The starting design was a 63-residue helical minibinder that laid its first helix against anthranilate synthase component 2. All structures and binding effects described here were computed, and none were measured.

Target sequence: MTDDLGHGIGGRMRENGSVTESQRAPAEFGKRLIKCLVVDNYDSFTYNLVQFLGELGAELSVVRNDQATVDALLDTAPDRVVVSPGPCTPDDAGVSLEAMRRFPEAGIPTLGVCLGHQSLAQAFGGKVVRHVPVHGKTSPITHDGRGVYLGLPQDLTVGRYHSLVVAEDELPDCFEVAARGGDVIMGIRHRELPVEGVQFHPESVLTEHGMAMLAAFLAA

Starting binder: QIKMSRKMLFLALVYYIQNPKGMKEFIEEYGEEEVVKEFKEVAKEFGSEDLFEAFKKALKKIQ

Modelled complex:
């Protein structure tokens, strides 16, 4: 079923001679569960994200944006963090702003989806502004082939559900624009910290290659 | 023979595109023909055949 706790990695912590651990080093890829924390912004589709990440073998912890401090969440030592979509603005999204700054600063790869992407931009001084609402529509995007776009074709179709966007003329210099849909910033990536955001929804059935994007994030 | 679940093999495909040293070691352990075959099949299983093309390009760069 979906329990990927990794008991299959031999189960022994020490054996006589320690040779077992050394013998497994070249073949140990994929034996450790990737602990992925999801900060849920009360989004009705957060569990699609969780399902996709779980299908890729991640061990999921899901915490609502107001149920724990970032200090407490850092103490759980996640390997990856995702900040979910949500109905609010970044100012009203609990710990989402702080999470998008502090987890990457601690060296933990972090992905912001929709509201999480907007929170990423705002956490570093960017602006989130109104856009003509998009409710369950698609757009082609161009992208830089890096990060979540590793190995993916250009002009791939993504699903969009938003009325706010990151303003390009206010985008902090610490970000590069990783993807665009027309004049809309569809993805940003921090130049130095391990964090990126996507305005679109990789968890949507309308998004081509969403599973591959999440795999690239988990494998980073 | 590669002993990974299909999900983990797909994650490995994506991982090794980004990690040339690890890719070389993996191929040396399991054989290039077997790795290429398995990565092609798993990319297709996950609807991501473009990732297999990216893997082939990365493989050429380390040869």
């Amino acid at each position: 079923m979906t329990d990927d706790l990794g008991h299959g990695i031999g189960g022994r912590m020490r054996e006589n001679g320690s040779v077992t651990e050394s013998q497994r080093a070249p073949a140990e890829f994929g034996k450790r569960l990737i602990k992925c924390l999801v900060v849920d912004n009360y989004d009705s589709f957060t569990y699609n994200l969780v399902q996709f990440l779980g299908e890729l073998g991640a061990e999921l912890s899901v915490v609502r944006n107001d149920q724990a401090t970032v200090d407490a969440l850092l103490d759980t030592a996640p390997d990856r963090v995702v900040v979910s979509p949500g109905p609010c603005t970044p100012d009203d999204a609990g710990v989402s702003l702080e999470a998008m700054r502090r987890f990457p600063e601690a060296g933990i790869p972090t992905l912001g989806v929709c509201l999480g992407h907007q929170s990423l931009a705002q956490a570093f001084g960017g602006k989130v502004v109104r856009h003509v609402p998009v409710h369950g529509k698609t757009s082609p995007i161009t992208h830089d082939g890096r990060g979540v776009y590793l190995g993916l074709p250009q002009d791939l179709t993504v699903g969009r559900y938003h009325s706010l966007v990151v303003a390009e003329d206010e985008l902090p210099d610490c970000f590069e624009v990783a993807a665009r849909g027309g004049d809309v910033i569809m993805g940003i990536r921090h130049r130095e910290l391990p964090v990126e955001g996507v305005q679109f929804h990789p968890e949507s059935v309308l998004t081509e290659h969403g599973m591959a994007m999440l795999a690239a994030f988990l494998a980073a | 023979q590669i002993k990974m679940s299909r999900k983990m093999l797909f994650l490995a495909l994506v991982y090794y595109i980004q990690n040339p040293k690890g890719m070389k070691e993996f191929i040396e352990e399991y054989g290039e023909e077997e790795v290429v075959k398995e990565f092609k099949e798993v990319a297709k299983e996950f609807g991501s055949e473009d990732l297999f093309e990216a893997f082939k390009k990365a493989l050429k760069k380390i040869q």

The interface was mostly hydrophobic. On binder helix 1, Phe10, Leu11, Val14 and Tyr15 covered a target surface that included Phe29, Leu56 and the alanine-rich helix from Ala212 to Ala219. Binder Lys7 met target Glu55, while binder Ile17, Gln18, Asp50 and Leu51 lined the target loop from Leu150 to Pro153.

Where E29L was made, the binder's predicted affinity fell. Glu29, on binder helix 2, had no lasting target contact, yet the leucine variant could not be placed reliably. The contacts did not explain this loss.

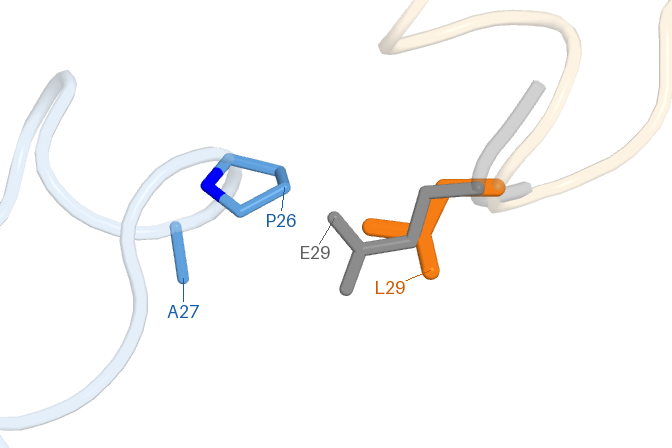
E29L near target Pro26 and Ala27, with the old side chain gray, the new one orange and target residues blue. Each close-up shows one of several predicted models, with close polar atoms joined by dashes; the discussion ignores those that don't recur across predictions.

For the A12W variant, modelled binding was about the same. Ala12 on helix 1 touched target Phe29; tryptophan also reached Gly30 and shifted the pose, without a net benefit.

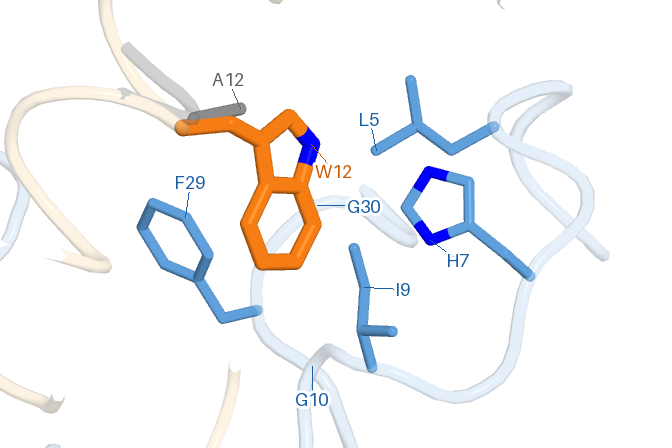
A12W with target Phe29 and Gly30, the old binder overlaid on the new pose.

In silico, K7R left affinity essentially unchanged. Arginine kept lysine's packing against target Glu55 and Leu56 and added Gly57, but lost the hydrogen bond to the Glu55 backbone. These changes may have offset each other.

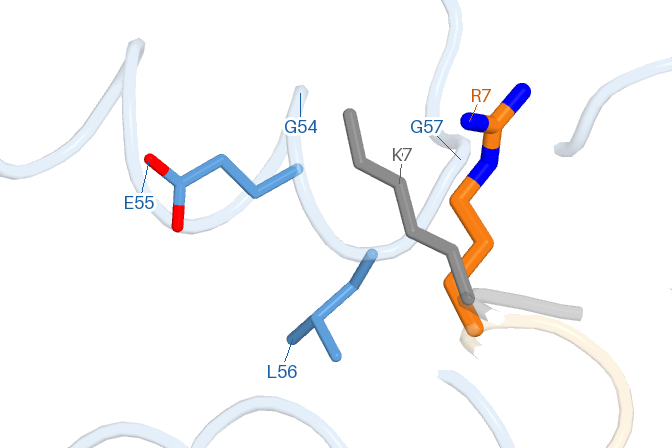
K7R beside target Glu55, Leu56 and Gly57.

With F10R, the binder was predicted to bind worse. Phe10 had rested on target Leu56, Ala212 and Ala215, and arginine left no dependable pose. Burying a charge against this nonpolar patch was probably costly.

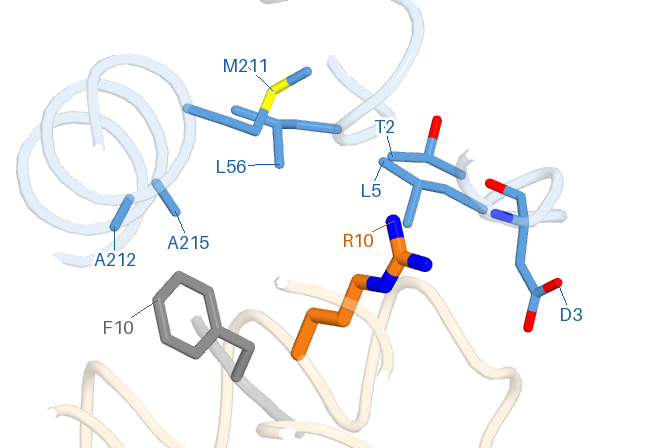
F10R with target Leu56, Met211, Ala212 and Ala215.

Where V14W was introduced, computed affinity dropped. Binder Val14 had fitted against target Ala215 and Ala216, whereas the variant's placement was uncertain. Closely packed helices likely left too little room for an indole ring.

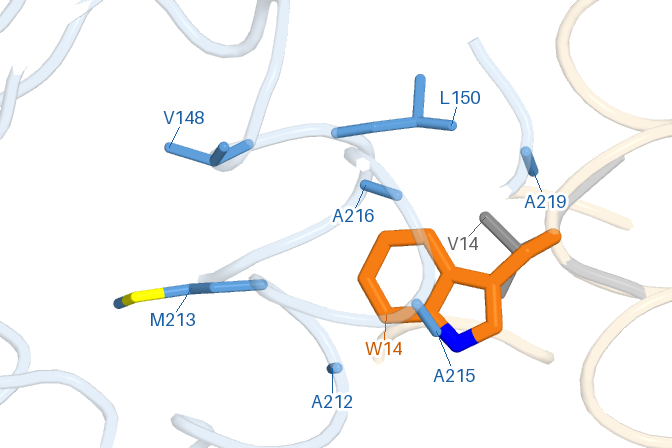
V14W overlaid on the earlier pose, near target Leu150, Ala215 and Ala216.

For the L11I variant, predicted binding was weaker. Binder Leu11 had nestled among target Phe29, Ala215, Leu218 and Ala219, and no convincing pose emerged with isoleucine. Branching nearer the backbone may have spoiled the fit.

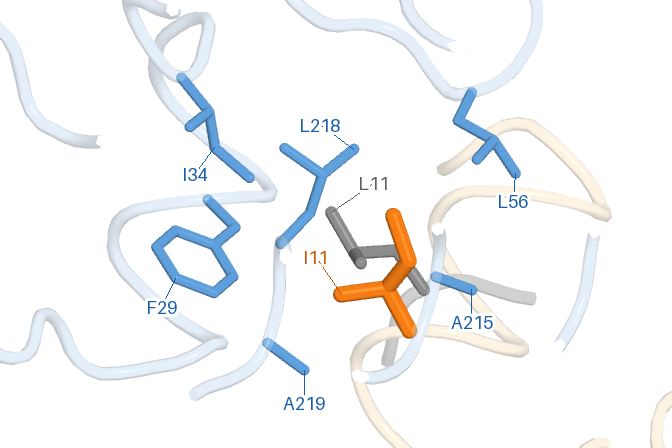
L11I among target Phe29, Ala215, Leu218 and Ala219.

In silico, M8S raised affinity, and this variant replaced the starting design as the current lead. Met8 on helix 1 had only grazed target Phe29, Gly30 and Leu56. Serine packed against Phe29 and hydrogen-bonded to its backbone, suggesting that a short polar group suited this loop. As the pose shifted, binder Gln18 bonded to the backbone of target Ala216, while binder Leu11 and Tyr15 left target Ala219.

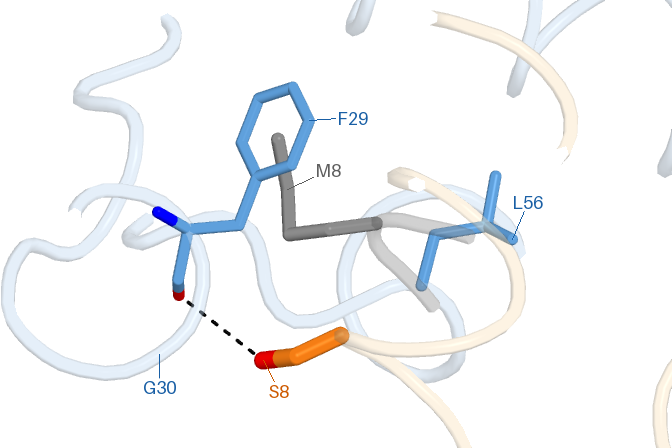
M8S beside target Phe29, Gly30 and Leu56.

With F10L added, the binder was predicted to bind far better. Phe10 had been touching target Leu56 and Ala215; leucine settled on Met211, Ala212 and Ala215. The pose moved again, giving binder Lys7 a salt bridge to target Glu55 and bringing binder Leu11 against target Leu218, although Gln18 lost its new hydrogen bond. A smaller side chain that remained nonpolar plausibly seated the helix better. The current lead now carried M8S and F10L.

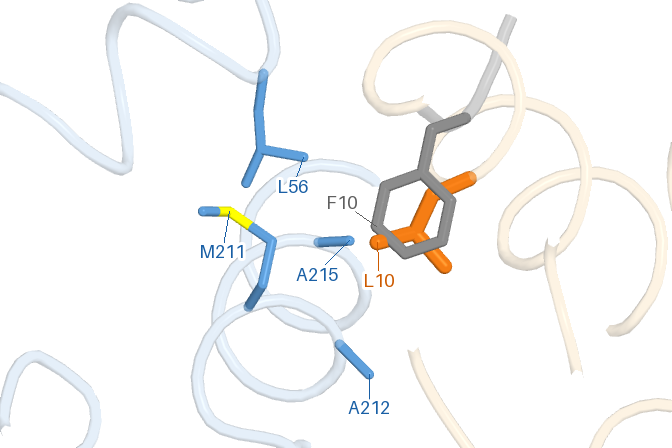
F10L with target Leu56, Met211, Ala212 and Ala215.

Where S48V was made on this lead, predicted affinity fell sharply. Ser48, in the loop between binder helices 3 and 4, had lain against target Pro153. Valine met His209 instead, and the displaced binder lost Ile17's contact with target Leu150, Phe46's with target Met211, and Gly47's backbone hydrogen bond to target His209. The branched side chain may have distorted the loop.

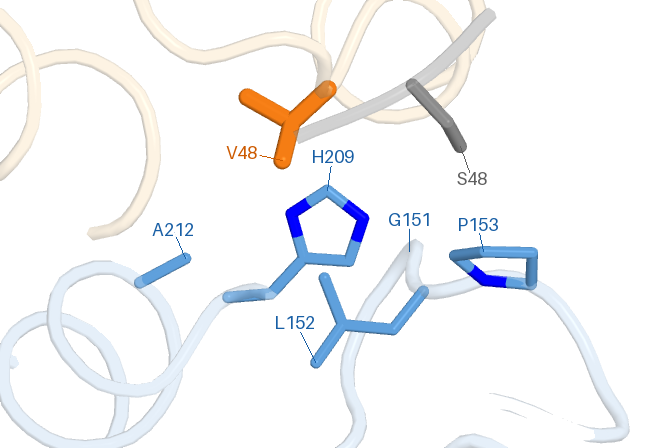
S48V near target Gly151, Pro153 and His209.

For the D50V variant, modelled binding was much weaker. Both residues touched target Gly151 from binder helix 4, so the local contacts offered no explanation. Farther away, binder Tyr15 exchanged target Phe29 for Ala25, which may have contributed.

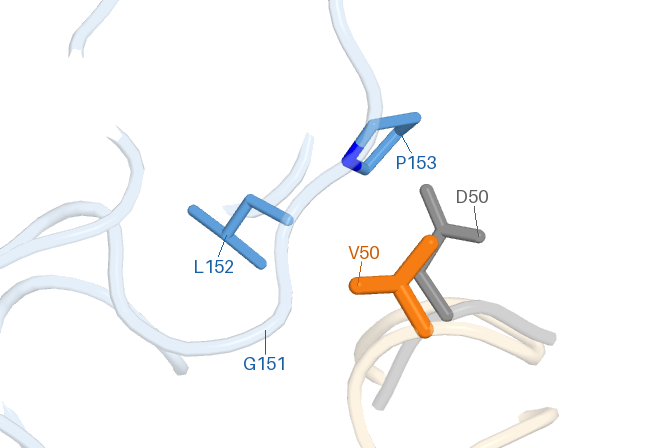
D50V beside target Gly151, Leu152 and Pro153.

In silico, S48A greatly lowered affinity. Alanine gave up target Pro153 and merely brushed His209. In the altered pose, binder Leu10 lost target Ala212, and binder Phe46 lost its backbone hydrogen bond to target His209. Since even a small replacement fared badly, serine's hydroxyl or its backbone preferences probably mattered.

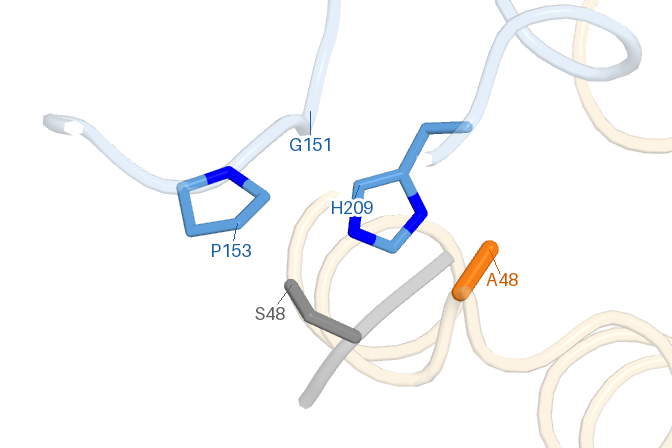
S48A with target Gly151, Pro153 and His209.

When L11I was tried again, now on the current lead, the binder was expected to bind far worse. Isoleucine retained target Phe29, Ala215 and Leu218, trading Ala219 for Pro26 and Leu56. However, binder Leu10 and Val14 lost target Ala212 and Ala215, respectively, and binder Phe46 lost its backbone hydrogen bond. In both backgrounds, leucine's shape seemed to matter beyond its hydrophobicity.

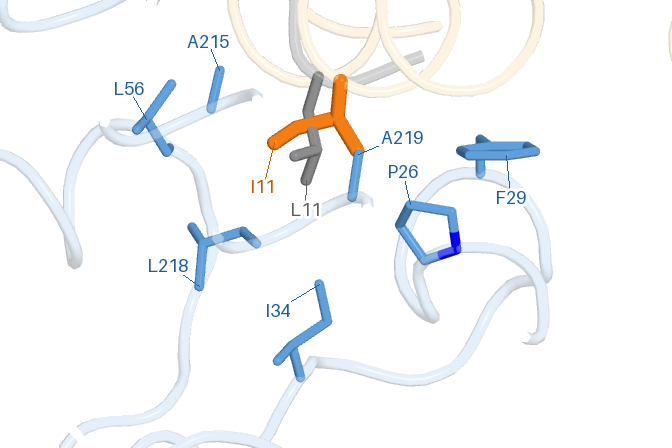
L11I among target Pro26, Phe29, Leu56, Ala215 and Leu218.

Where Q18R was made, computed affinity was roughly preserved. Arginine kept glutamine's contact with target Leu150, reached Ala219 and hydrogen-bonded to the Gly147 backbone. The cost of ordering a long, charged side chain may have cancelled these gains, and the mutation was not kept.

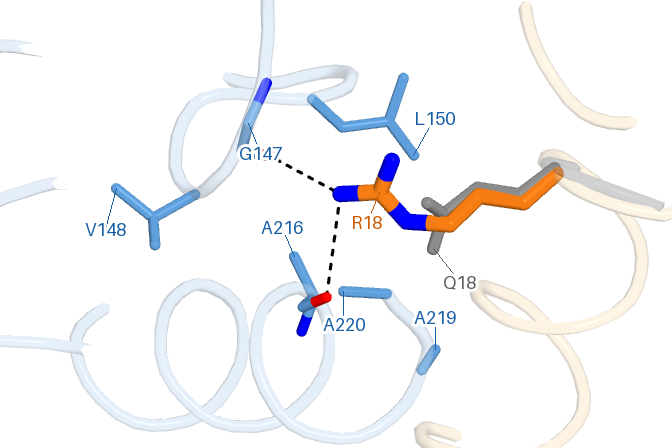
Q18R with target Gly147, Leu150 and Ala219, the old binder overlaid on the new pose.

For the E29Y variant, predicted binding was far poorer. Binder Glu29 had made no persistent contact, while tyrosine lay along target Gln23 through Pro26 and the pose changed. Both replacements at this position hurt, hinting that glutamate served the binder's fold or charge balance.

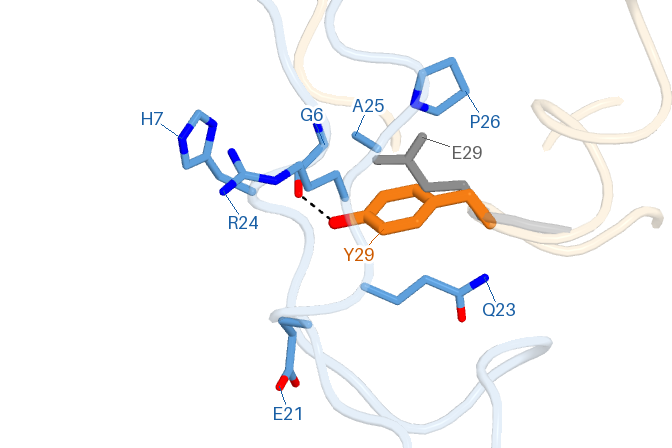
E29Y with target Gln23 through Pro26, the old binder overlaid on the new pose.

In silico, S48W cut affinity severely. Serine's contact with target Pro153 gave way to a complex with no well-defined arrangement. Crowding may have compounded the loss of whatever serine provided to the loop.

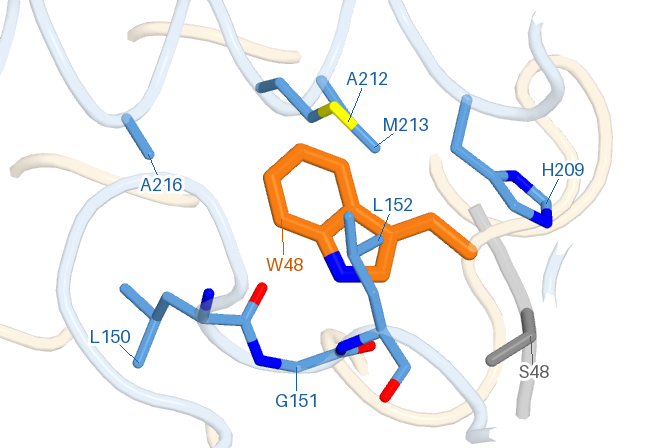
S48W overlaid on the earlier pose, near target Gly151, His209 and Ala212.

With A12Y, the binder was predicted to bind better, and the mutation joined the current lead. Binder Ala12 had by now only skimmed target Phe29, whereas tyrosine packed against it, plausibly filling a gap with aromatic surface. Tryptophan had been neutral here, but in the starting design, so the two rings were never compared directly.

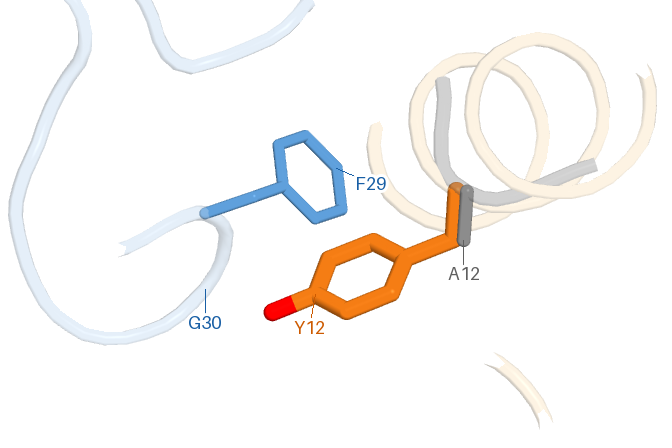
A12Y beside target Phe29 and Gly30.

Where S48V was repeated on this lead, modelled affinity declined. Serine had been touching target Pro153 and hydrogen-bonding to the Gly151 backbone. Valine again moved to target His209, and binder Leu51 lost its backbone hydrogen bond with target Gly151. New nonpolar contacts elsewhere apparently did not compensate.

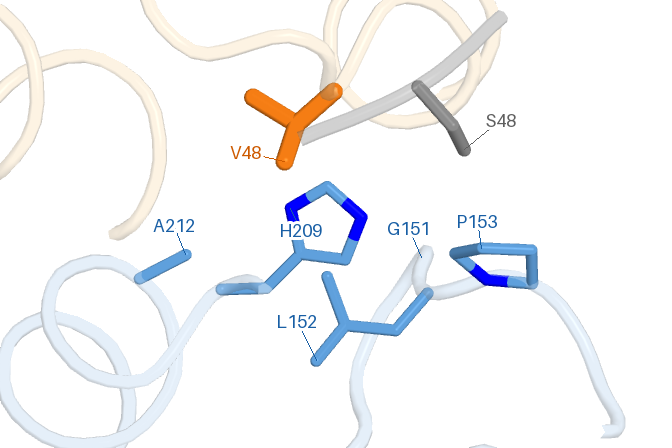
S48V with target Gly151, Pro153 and His209.

The best design overall combined M8S, F10L and A12Y. It was predicted to bind far better than the start, with a confidently modelled interface.

Final binder: QIKMSRKSLLLYLVYYIQNPKGMKEFIEEYGEEEVVKEFKEVAKEFGSEDLFEAFKKALKKIQ

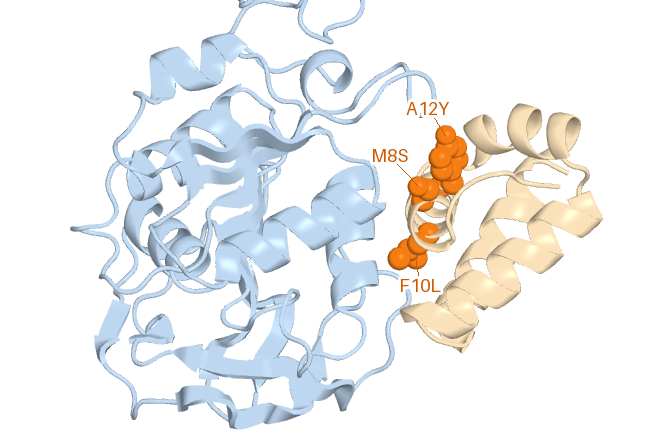
The final complex, with the target pale blue, the binder pale orange and the side chains from M8S, F10L and A12Y as orange spheres.

The predictions favored a binder with compact aliphatic side chains, Leu10, Leu11 and Val14, against the target helix from Met211 to Ala219. Around target Phe29 they favored a small polar Ser8 and an aromatic Tyr12, alongside the original Tyr15. Binder Lys7 supplied a positive charge for target Glu55, and binder Ile17 and Gln18 covered target Leu150. A second patch, binder Phe46, Ser48, Asp50 and Leu51, held the target loops around Gly151 and His209 through packing and backbone hydrogen bonds.

The same predictions argued against arginine at binder position 10, isoleucine's early branching at 11 and a bulky ring at 14. They also favored keeping binder Glu29, Ser48 and Asp50, where every more hydrophobic replacement tried did worse, even when it added contacts.